Biochemist: What surface does the binder cover on our target, the Chloroflexota transcriptional regulator MraZ?

Target: MQSKKECRMFSGQYNTTLNSTNQLTPPQRFGDLLAQGGVVTQGFDRNLMVLTSQAFQELTSRVMSMNLTNPLARMLLRMLLGNANEVALDQTGQLTIPKKLCRIANLQSPTVMVGMGDFFEIWSAEAWSEQETKLTDSEADPSRYSSLNLVMR

Starting minibinder: SDSFIEELEELIDLVENIGGSSRDLRNLKDAFEYFKEAVEEGDDEKAAIYYKEFMREFMRALFRFLMSSQ

Predicted starting complex, target first:
């Protein structure tokens, strides 16, 4: 059971290329995990997140079960979930990213896909390089080594 | 206004109540303090920047909690 769960995780870092029609070719394992469909949405940095359709359904079900009485919290969740778009691999193994989301993440030709367990992120190479610089600076501060933020991003 | 500040404090309390990480909570509180400072200075552009940062940190913390429960 544990090895099956590990095989169903998005892991690793992969350099990819966004073509002129906003298509990306994920590594085969990411594509296999998306066989039943996926959802792309805005990430929390200048990036995107891709979840399996099942993980997205579970996320939205949990959100719907929370008592979110604060209107600001509901507005922010609508912004995150409202940018969500279904994606699927085409016959050539490519994902097409909606134009609006490409603009939001400023995606350009060199891109990076980063596995995060139950989802993966899509970054421009430039934005990812800036993020890696922040992580290196954070690791140079000993008081931050016990933080799990680097793992749980 | 005090009412708006109280609404942002309620979002911080929500993150505390769902057991958000101390790092996520610290980032959220830092953005809140910067926002309050900008408002006191009357710097509307700076206030908008830190309000956006606060809301981003809130959404990150909430998303992380929801994903960790799966």
């Amino acid at each position: 059971m544990q090895s099956k769960k590990e095989c169903r995780m998005f892991s690793g870092q992969y350099n990819t290329t966004l073509n002129s029609t906003n298509q990306l070719t994920p590594p085969q394992r990411f594509g296999d995990l998306l066989a039943q469909g996926g959802v792309v949405t805005q990430g929390f940095d200048r990036n995107l997140m891709v979840l399996t359709s099942q993980a997205f359904q579970e996320l939205t079900s949990r959100v719907m079960s929370m008592n979110l009485t604060n209107p600001l919290a509901r507005m922010l969740l609508r912004m995150l979930l409202g940018n969500a778009n279904e994606v699927a691999l085409d016959q050539t193994g490519q994902l097409t990213i909606p134009k609006k989301l490409c603009r939001i993440a400023n995606l350009q030709s060199p891109t990076v896909m980063v596995g995060m367990g139950d989802f993966f992120e899509i970054w421009s190479a430039e934005a990812w390089s800036e993020q890696e610089t922040k992580l290196t600076d954070s690791e140079a501060d000993p008081s931050r080594y016990s933080s799990l933020n680097l793992v749980m991003r | 206004s005090d009412s708006f500040i109280e609404e942002l404090e309620e979002l911080i309390d929500l993150v505390e109540n769902i057991g958000g990480s101390s790092r996520d909570l610290r980032n959220l509180k830092d953005a809140f303090e910067y926002f309050k400072e900008a408002v006191e200075e009357g710097d509307d552009e700076k206030a908008a920047i830190y309000y956006k940062e606060f809301m981003r940190e809130f959404m990150r913390a909430l998303f992380r909690f929801l994903m960790s429960s799966q």

Structural biologist: A largely hydrophobic patch of helices, strands and loops. The binder's third helix lies across the target's Phe44, Leu59, Met66 and Leu76, near the charged Asp45 and Arg62, while its first helix reaches the target's Asn70. All structures and shifts in binding here are computed, not measured.

Biochemist: Can the binder's Tyr51→Ser + Arg60→Phe variant out-bind the starting design?

Structural biologist: No, it ties in the prediction, so the start remains the running best. Phe60 keeps contact with the target's Phe44 and adds Phe119, but gives up the salt bridge to Asp45. Ser51 loses a faint touch on the target's Leu72, and the binder shifts. Gains and losses may cancel.

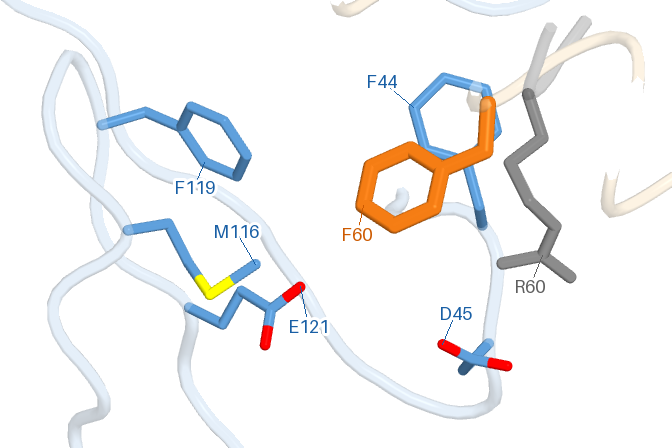
Arg60→Phe near the target's Phe44, Asp45 and Phe119, with the old side chain gray, the new one orange and target residues blue. Here and below, any dashes link polar atoms that lie close in one sampled model; some don't hold up in repeat predictions, and the text doesn't count them.

Biochemist: By your best estimate, does Met59→Gly + Ser69→Pro strengthen, weaken or preserve binding?

Structural biologist: Strengthens it, by this estimate, and both changes carry forward. Surprisingly, Gly59 gives up most of methionine's packing against the target's Phe44, Leu76, Leu77 and Leu80, and Pro69 loses a backbone hydrogen bond to its Arg62. The binder resettles, bringing its Leu14 against the target's Leu68. Removing bulk may allow a better fit, but neither change is isolated.

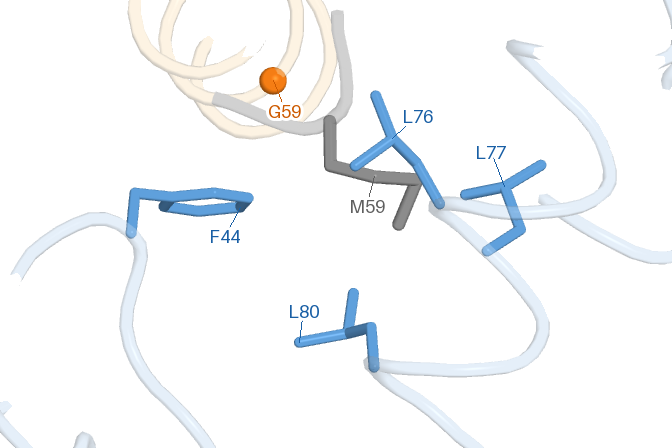
Met59→Gly beside the target's Phe44, Leu76, Leu77 and Leu80.

Biochemist: What's the verdict on Leu11→Met + Leu66→Tyr?

Structural biologist: Very unfavourable, with much weaker predicted binding and no reliable placement of the binder. In the running best, Leu11 meets the target's Asn70, Leu72 and Ala73, and Leu66 nestles against its Leu59, Arg62 and Val63. Tyrosine may be too bulky there.

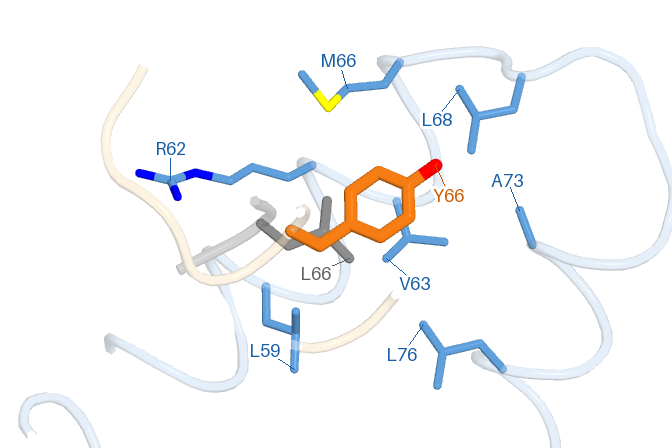
Leu66→Tyr among the target's Leu59, Arg62, Val63 and Met66.

Biochemist: Can Leu62→Ile + Met67→Phe out-bind the running best?

Structural biologist: No, it is predicted to fall far short, and its position is uncertain. Leu62 normally touches the target's Met66 and Leu77, and Met67 its Leu51, Leu59 and Asp118. Both replacements stay hydrophobic, so shape may be the problem.

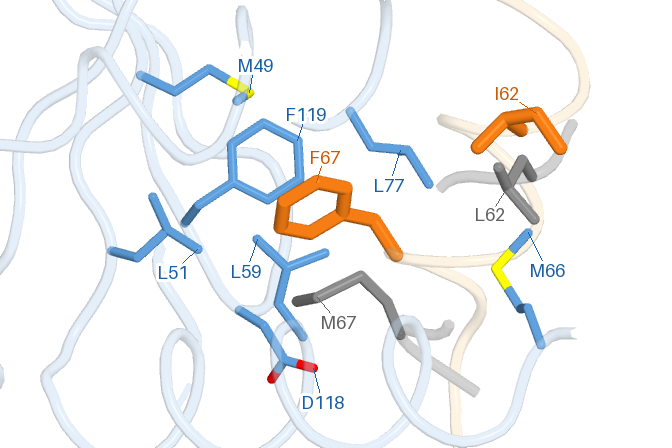
Leu62→Ile + Met67→Phe near the target's Leu51, Leu59, Met66 and Leu77.

Biochemist: How do you expect Tyr34→Phe + Arg56→Phe to affect binding?

Structural biologist: It weakens it greatly, by this estimate, leaving no trustworthy arrangement. Tyr34 has no stable target contact, whereas Arg56 rests against the target's Phe44 and forms a salt bridge with Asp45. Losing that positive charge is the likelier cause.

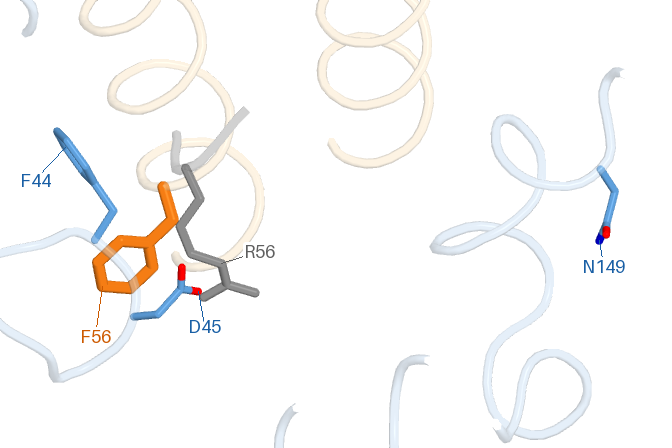
Arg56→Phe beside the target's Phe44 and Asp45.

Biochemist: What's the verdict on Arg60→Asn + Leu66→Ala?

Structural biologist: Strongly unfavourable for predicted binding, and the binder cannot be placed with confidence. Asparagine cannot keep Arg60's salt bridge to the target's Asp45, and alanine would fill little of Leu66's space against the target's Leu59 and Val63. Either could contribute.

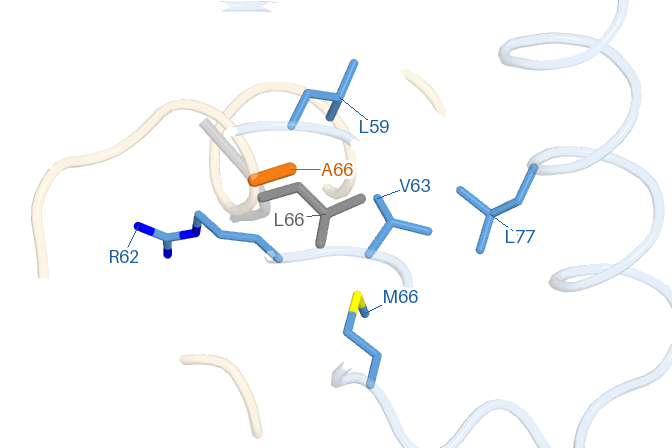
Leu66→Ala near the target's Leu59, Arg62 and Val63.

Biochemist: Can Glu10→Arg + Gln70→Glu beat the running best?

Structural biologist: No, it falls short in the prediction, with no dependable pose. Glu10 hydrogen-bonds to the target's Asn70, a link arginine may disrupt. Gln70 lies against the target's Arg62, where an acid might seem welcome, but the pair brings no benefit.

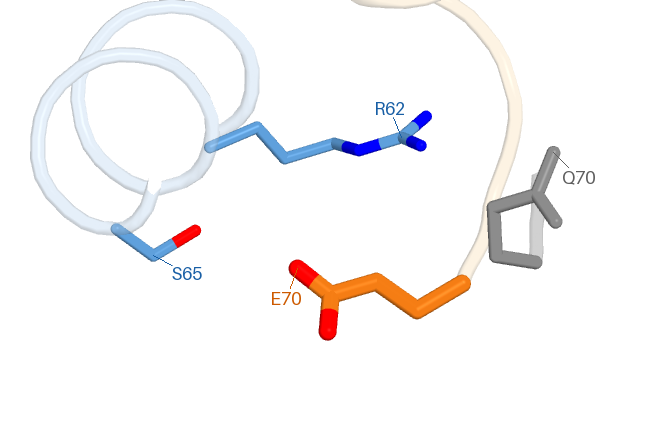
Gln70→Glu near the target's Arg62 and Ser65, with the variant laid onto the earlier design's pose.

Biochemist: Does Met55→Phe + Arg60→Pro strengthen, weaken or preserve binding?

Structural biologist: Weakens it, by this estimate, and the placement is doubtful. A rigid ring replaces the flexible Met55 against the target's Leu72 and Leu76. Proline removes the salt bridge to the target's Asp45 and probably distorts the binder's third helix.

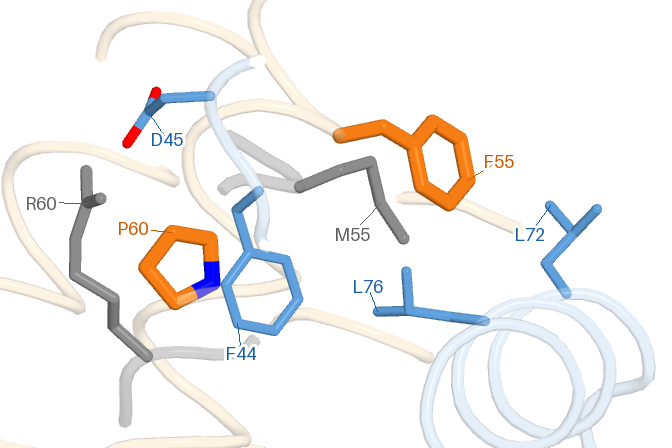
Met55→Phe + Arg60→Pro near the target's Phe44, Asp45, Leu72 and Leu76.

Biochemist: And the verdict on Leu66→Gln + Gln70→Glu?

Structural biologist: Unfavourable, with far weaker computed binding and an unresolved pose. Glutamine brings a polar amide to Leu66's seat beside the target's Leu59 and Val63. Larger, smaller and polar replacements all accompany large losses, suggesting leucine suits this spot, though each comes with a second change.

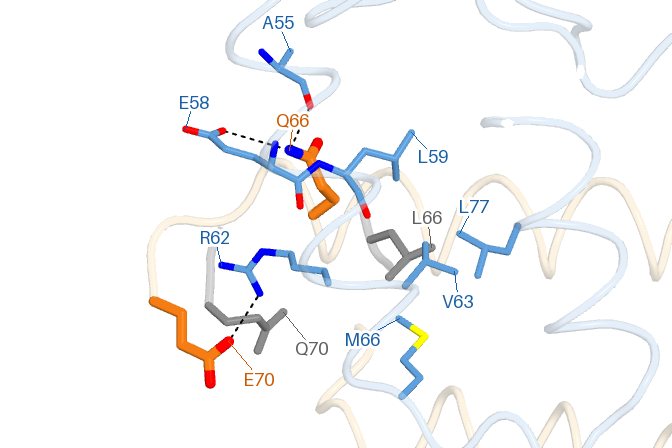
Leu66→Gln + Gln70→Glu near the target's Leu59, Arg62 and Val63.

Biochemist: Can Glu7→Leu + Arg26→Met out-bind the running best?

Structural biologist: Yes, the prediction says it can, and it becomes the running best. Leu7 keeps the backbone hydrogen bond to the target's Asn70 and adds hydrophobic contact with Pro71 and Leu72. That plausibly explains the gain, since binder position 26 makes no lasting contact either way, but the changes aren't separated.

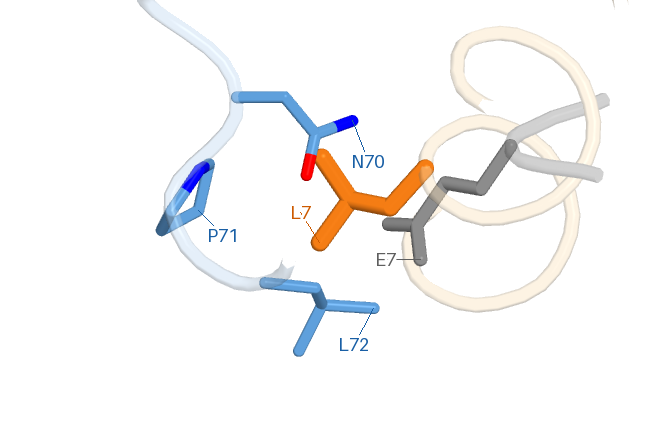
Glu7→Leu beside the target's Asn70, Pro71 and Leu72.

Biochemist: What's your estimate for Leu14→Met + Phe63→Tyr?

Structural biologist: Binding is predicted to weaken sharply, with no convincing pose. Leu14 touches the target's Leu68, while Phe63 sits among its Phe44, Met49 and Phe119. Tyrosine would push a hydroxyl into that greasy pocket, which is probably costly.

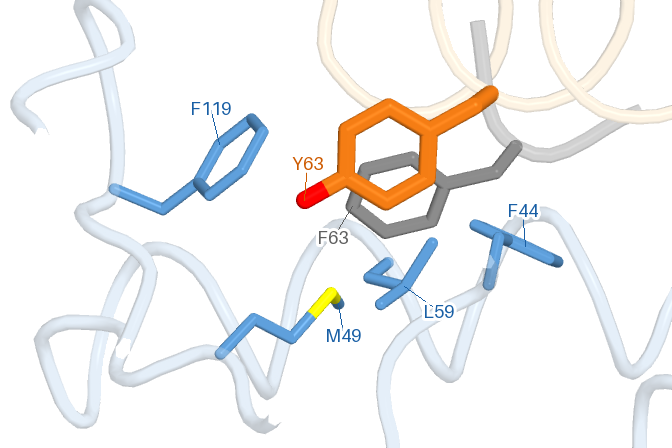
Phe63→Tyr among the target's Phe44, Met49, Leu59 and Phe119.

Biochemist: What's the verdict on Arg23→Glu + Met55→Val?

Structural biologist: Unfavourable, with much weaker modelled binding. The binder shifts, and Val55 meets the target's Leu76 where methionine met Leu72. Valine is shorter and less suited to a helix. Binder position 23 has no persistent contact, though its charge reversal could act indirectly.

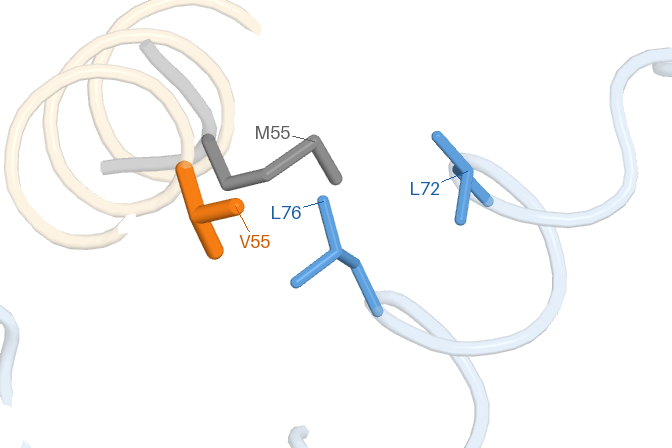
Met55→Val near the target's Leu72 and Leu76.

Biochemist: Can Ile18→Tyr + Gln70→Asp outdo the running best?

Structural biologist: No, it is predicted to fall far short. Tyr18 makes fuller contact with the target's Met66 than isoleucine does, but Asp70 lets go of the target's Arg62, and the binder's Arg56 loses the target's Phe44. The losses seem to outweigh the gain.

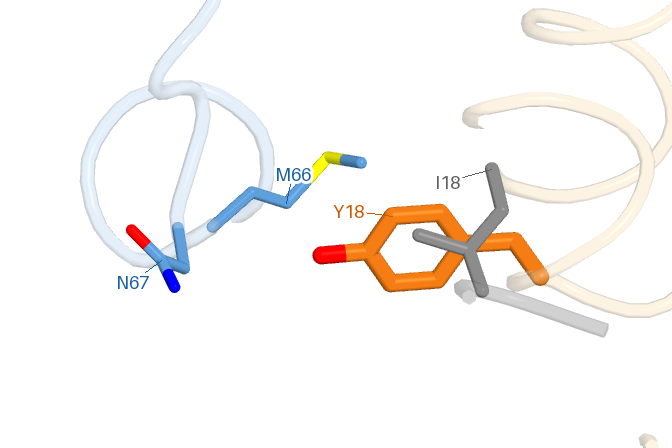
Ile18→Tyr beside the target's Met66 and Asn67.

Biochemist: Does Leu14→Phe + Phe63→Tyr strengthen, weaken or preserve binding?

Structural biologist: Weakens it greatly, by this estimate, and the binder's position is unclear. Leu14's contact with the target's Leu68 is again at stake, but two designs with large losses now share Tyr63, adding to the suspicion that its hydroxyl fits poorly.

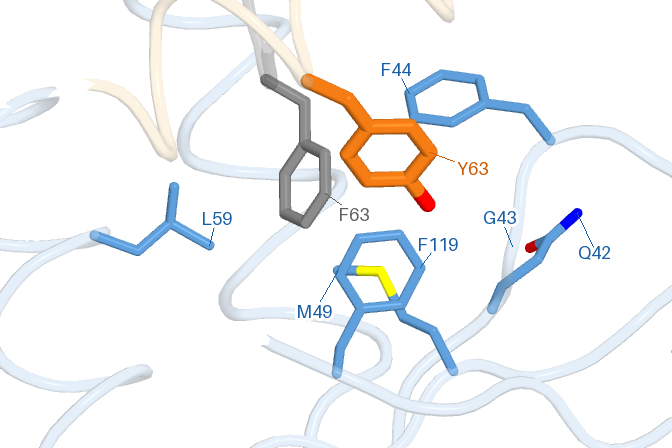
Phe63→Tyr near the target's Gly43, Phe44, Met49 and Phe119.

Biochemist: What's the verdict on Arg60→Ile alone?

Structural biologist: Favourable: predicted binding improves, and it carries forward. Ile60 trades the salt bridge to the target's Asp45 for packing against Phe44, which the binder's Arg56 stops touching. Arg56 still pairs with Asp45, so a second positive charge may be worth less than hydrophobic contact. Phenylalanine here also reaches the target's Phe44, but only ties when paired with Tyr51→Ser.

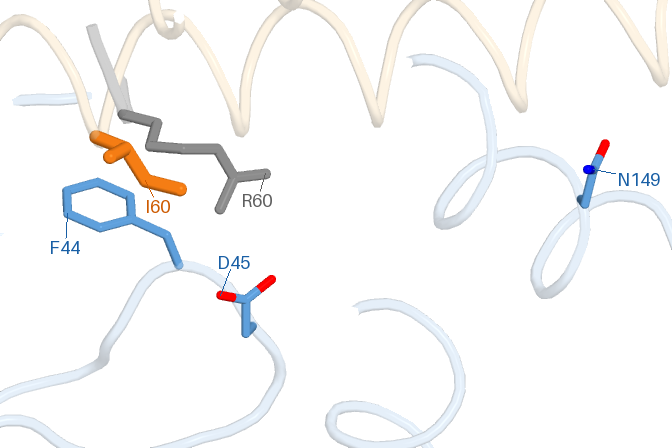
Arg60→Ile beside the target's Phe44 and Asp45.

Biochemist: Can Met55→Val by itself out-bind the running best?

Structural biologist: No, it falls short in the prediction. Met55 reaches the target's Leu72, while valine holds no consistent contact. This isolates the change and suggests that methionine's long, flexible chain matters.

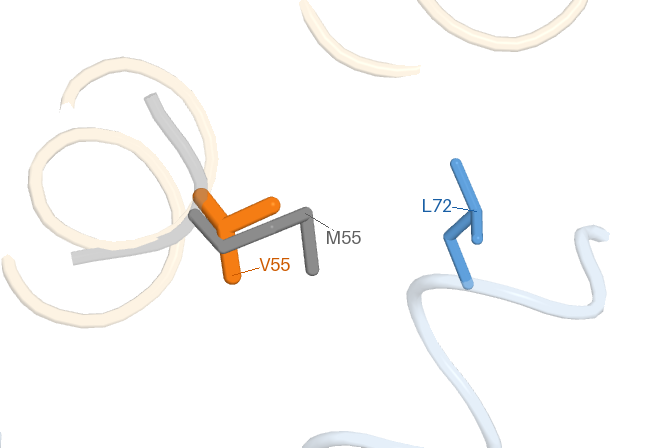
Met55→Val near the target's Leu72.

Biochemist: What do you expect of Phe58→Met?

Structural biologist: It weakens binding, by this estimate. Met58 keeps the target's Leu76 but loses Ala73, and a new contact between the binder's Met55 and that same Leu76 doesn't compensate. The broad ring probably covers this surface better.

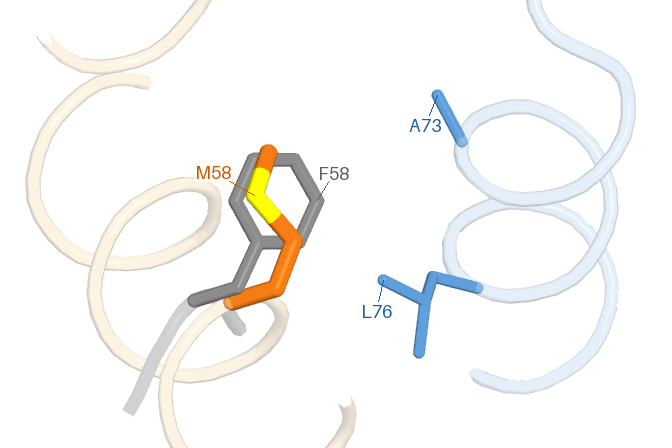
Phe58→Met beside the target's Ala73 and Leu76.

Biochemist: What's the verdict on Leu11→Ser + Arg56→Lys?

Structural biologist: Favourable: computed binding improves, giving a new running best. Ser11 swaps packing against the target's Asn70 and Leu72 for a hydrogen bond to Asn70. Lys56 keeps the salt bridge to the target's Asp45 and adds contact with Phe44. The binder's Leu7 and Glu10 lose their hydrogen bonds to Asn70, and its Phe4 leaves the target's Leu72, but its Leu7, Met55 and Phe58 gain packing on the target's Leu72 or Leu76. Neither change can take sole credit.

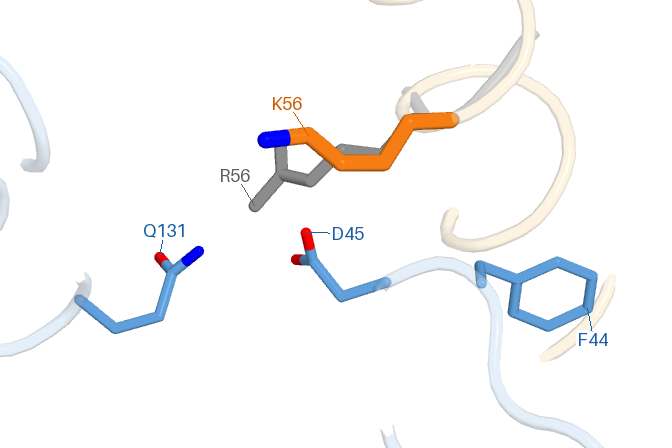
Arg56→Lys beside the target's Phe44 and Asp45.

Biochemist: Can Phe4→Leu + Leu14→Tyr out-bind the running best?

Structural biologist: No, it ties in the prediction and isn't kept. Binder position 4 makes no regular contact either way. Tyr14 trades the target's Leu68 for Met66, Asn67, Asn70 and Ala73, hydrogen-bonding to Asn67's backbone. However, the binder's Met55 and Lys56 lose the target's Leu76 and Phe44, respectively, which may offset that.

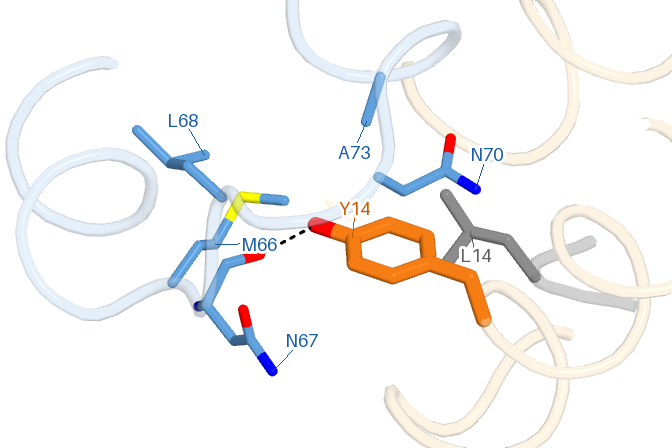
Leu14→Tyr among the target's Met66, Asn67, Leu68, Asn70 and Ala73.

Biochemist: Which design is best overall?

Structural biologist: The one carrying Glu7→Leu + Leu11→Ser + Arg26→Met + Arg56→Lys + Met59→Gly + Arg60→Ile + Ser69→Pro. It is predicted to bind far better than the start, with a confidently modelled interface.

Its sequence: SDSFIELLEESIDLVENIGGSSRDLMNLKDAFEYFKEAVEEGDDEKAAIYYKEFMKEFGIALFRFLMSPQ

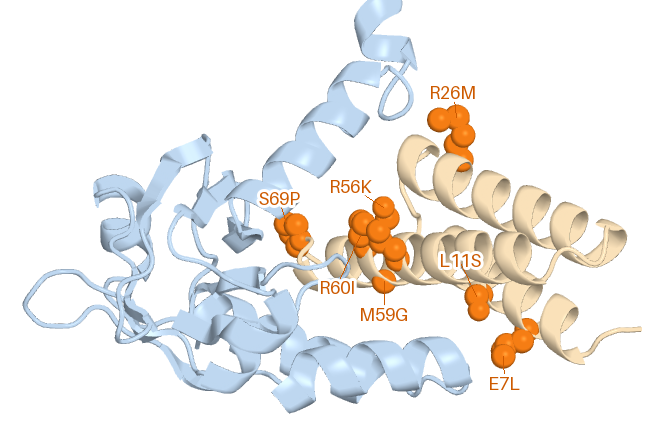
The final complex, with the target pale blue, the binder pale orange and side chains that differ from the start as orange spheres.

Biochemist: So what does this target want from a binder?

Structural biologist: The predictions favour a closely fitted hydrophobic third helix. The binder's Phe63 fills the pocket around the target's Phe44, Met49 and Phe119, while its Leu66 and Met67 flank the target's Leu59. Its flexible Met55 and aromatic Phe58 cover the target's Leu72 and Leu76, Leu62 meets the target's Ala73, and Ile60 rests against the target's Phe44.

With less certainty, because the changes come in pairs, they favour glycine at binder position 59, lysine at 56 for the target's Asp45, leucine at 7 for its Pro71 and Leu72, and a small hydrogen-bonding side chain at 11 for its Asn70.

They argue most directly against valine at binder position 55 and methionine at 58. Paired changes also caution against tyrosine at 63, replacing Leu66, removing the charge at 56, proline within the third helix and an acid at 70. Extra contacts at the edge offer no predicted gain when packing elsewhere is lost.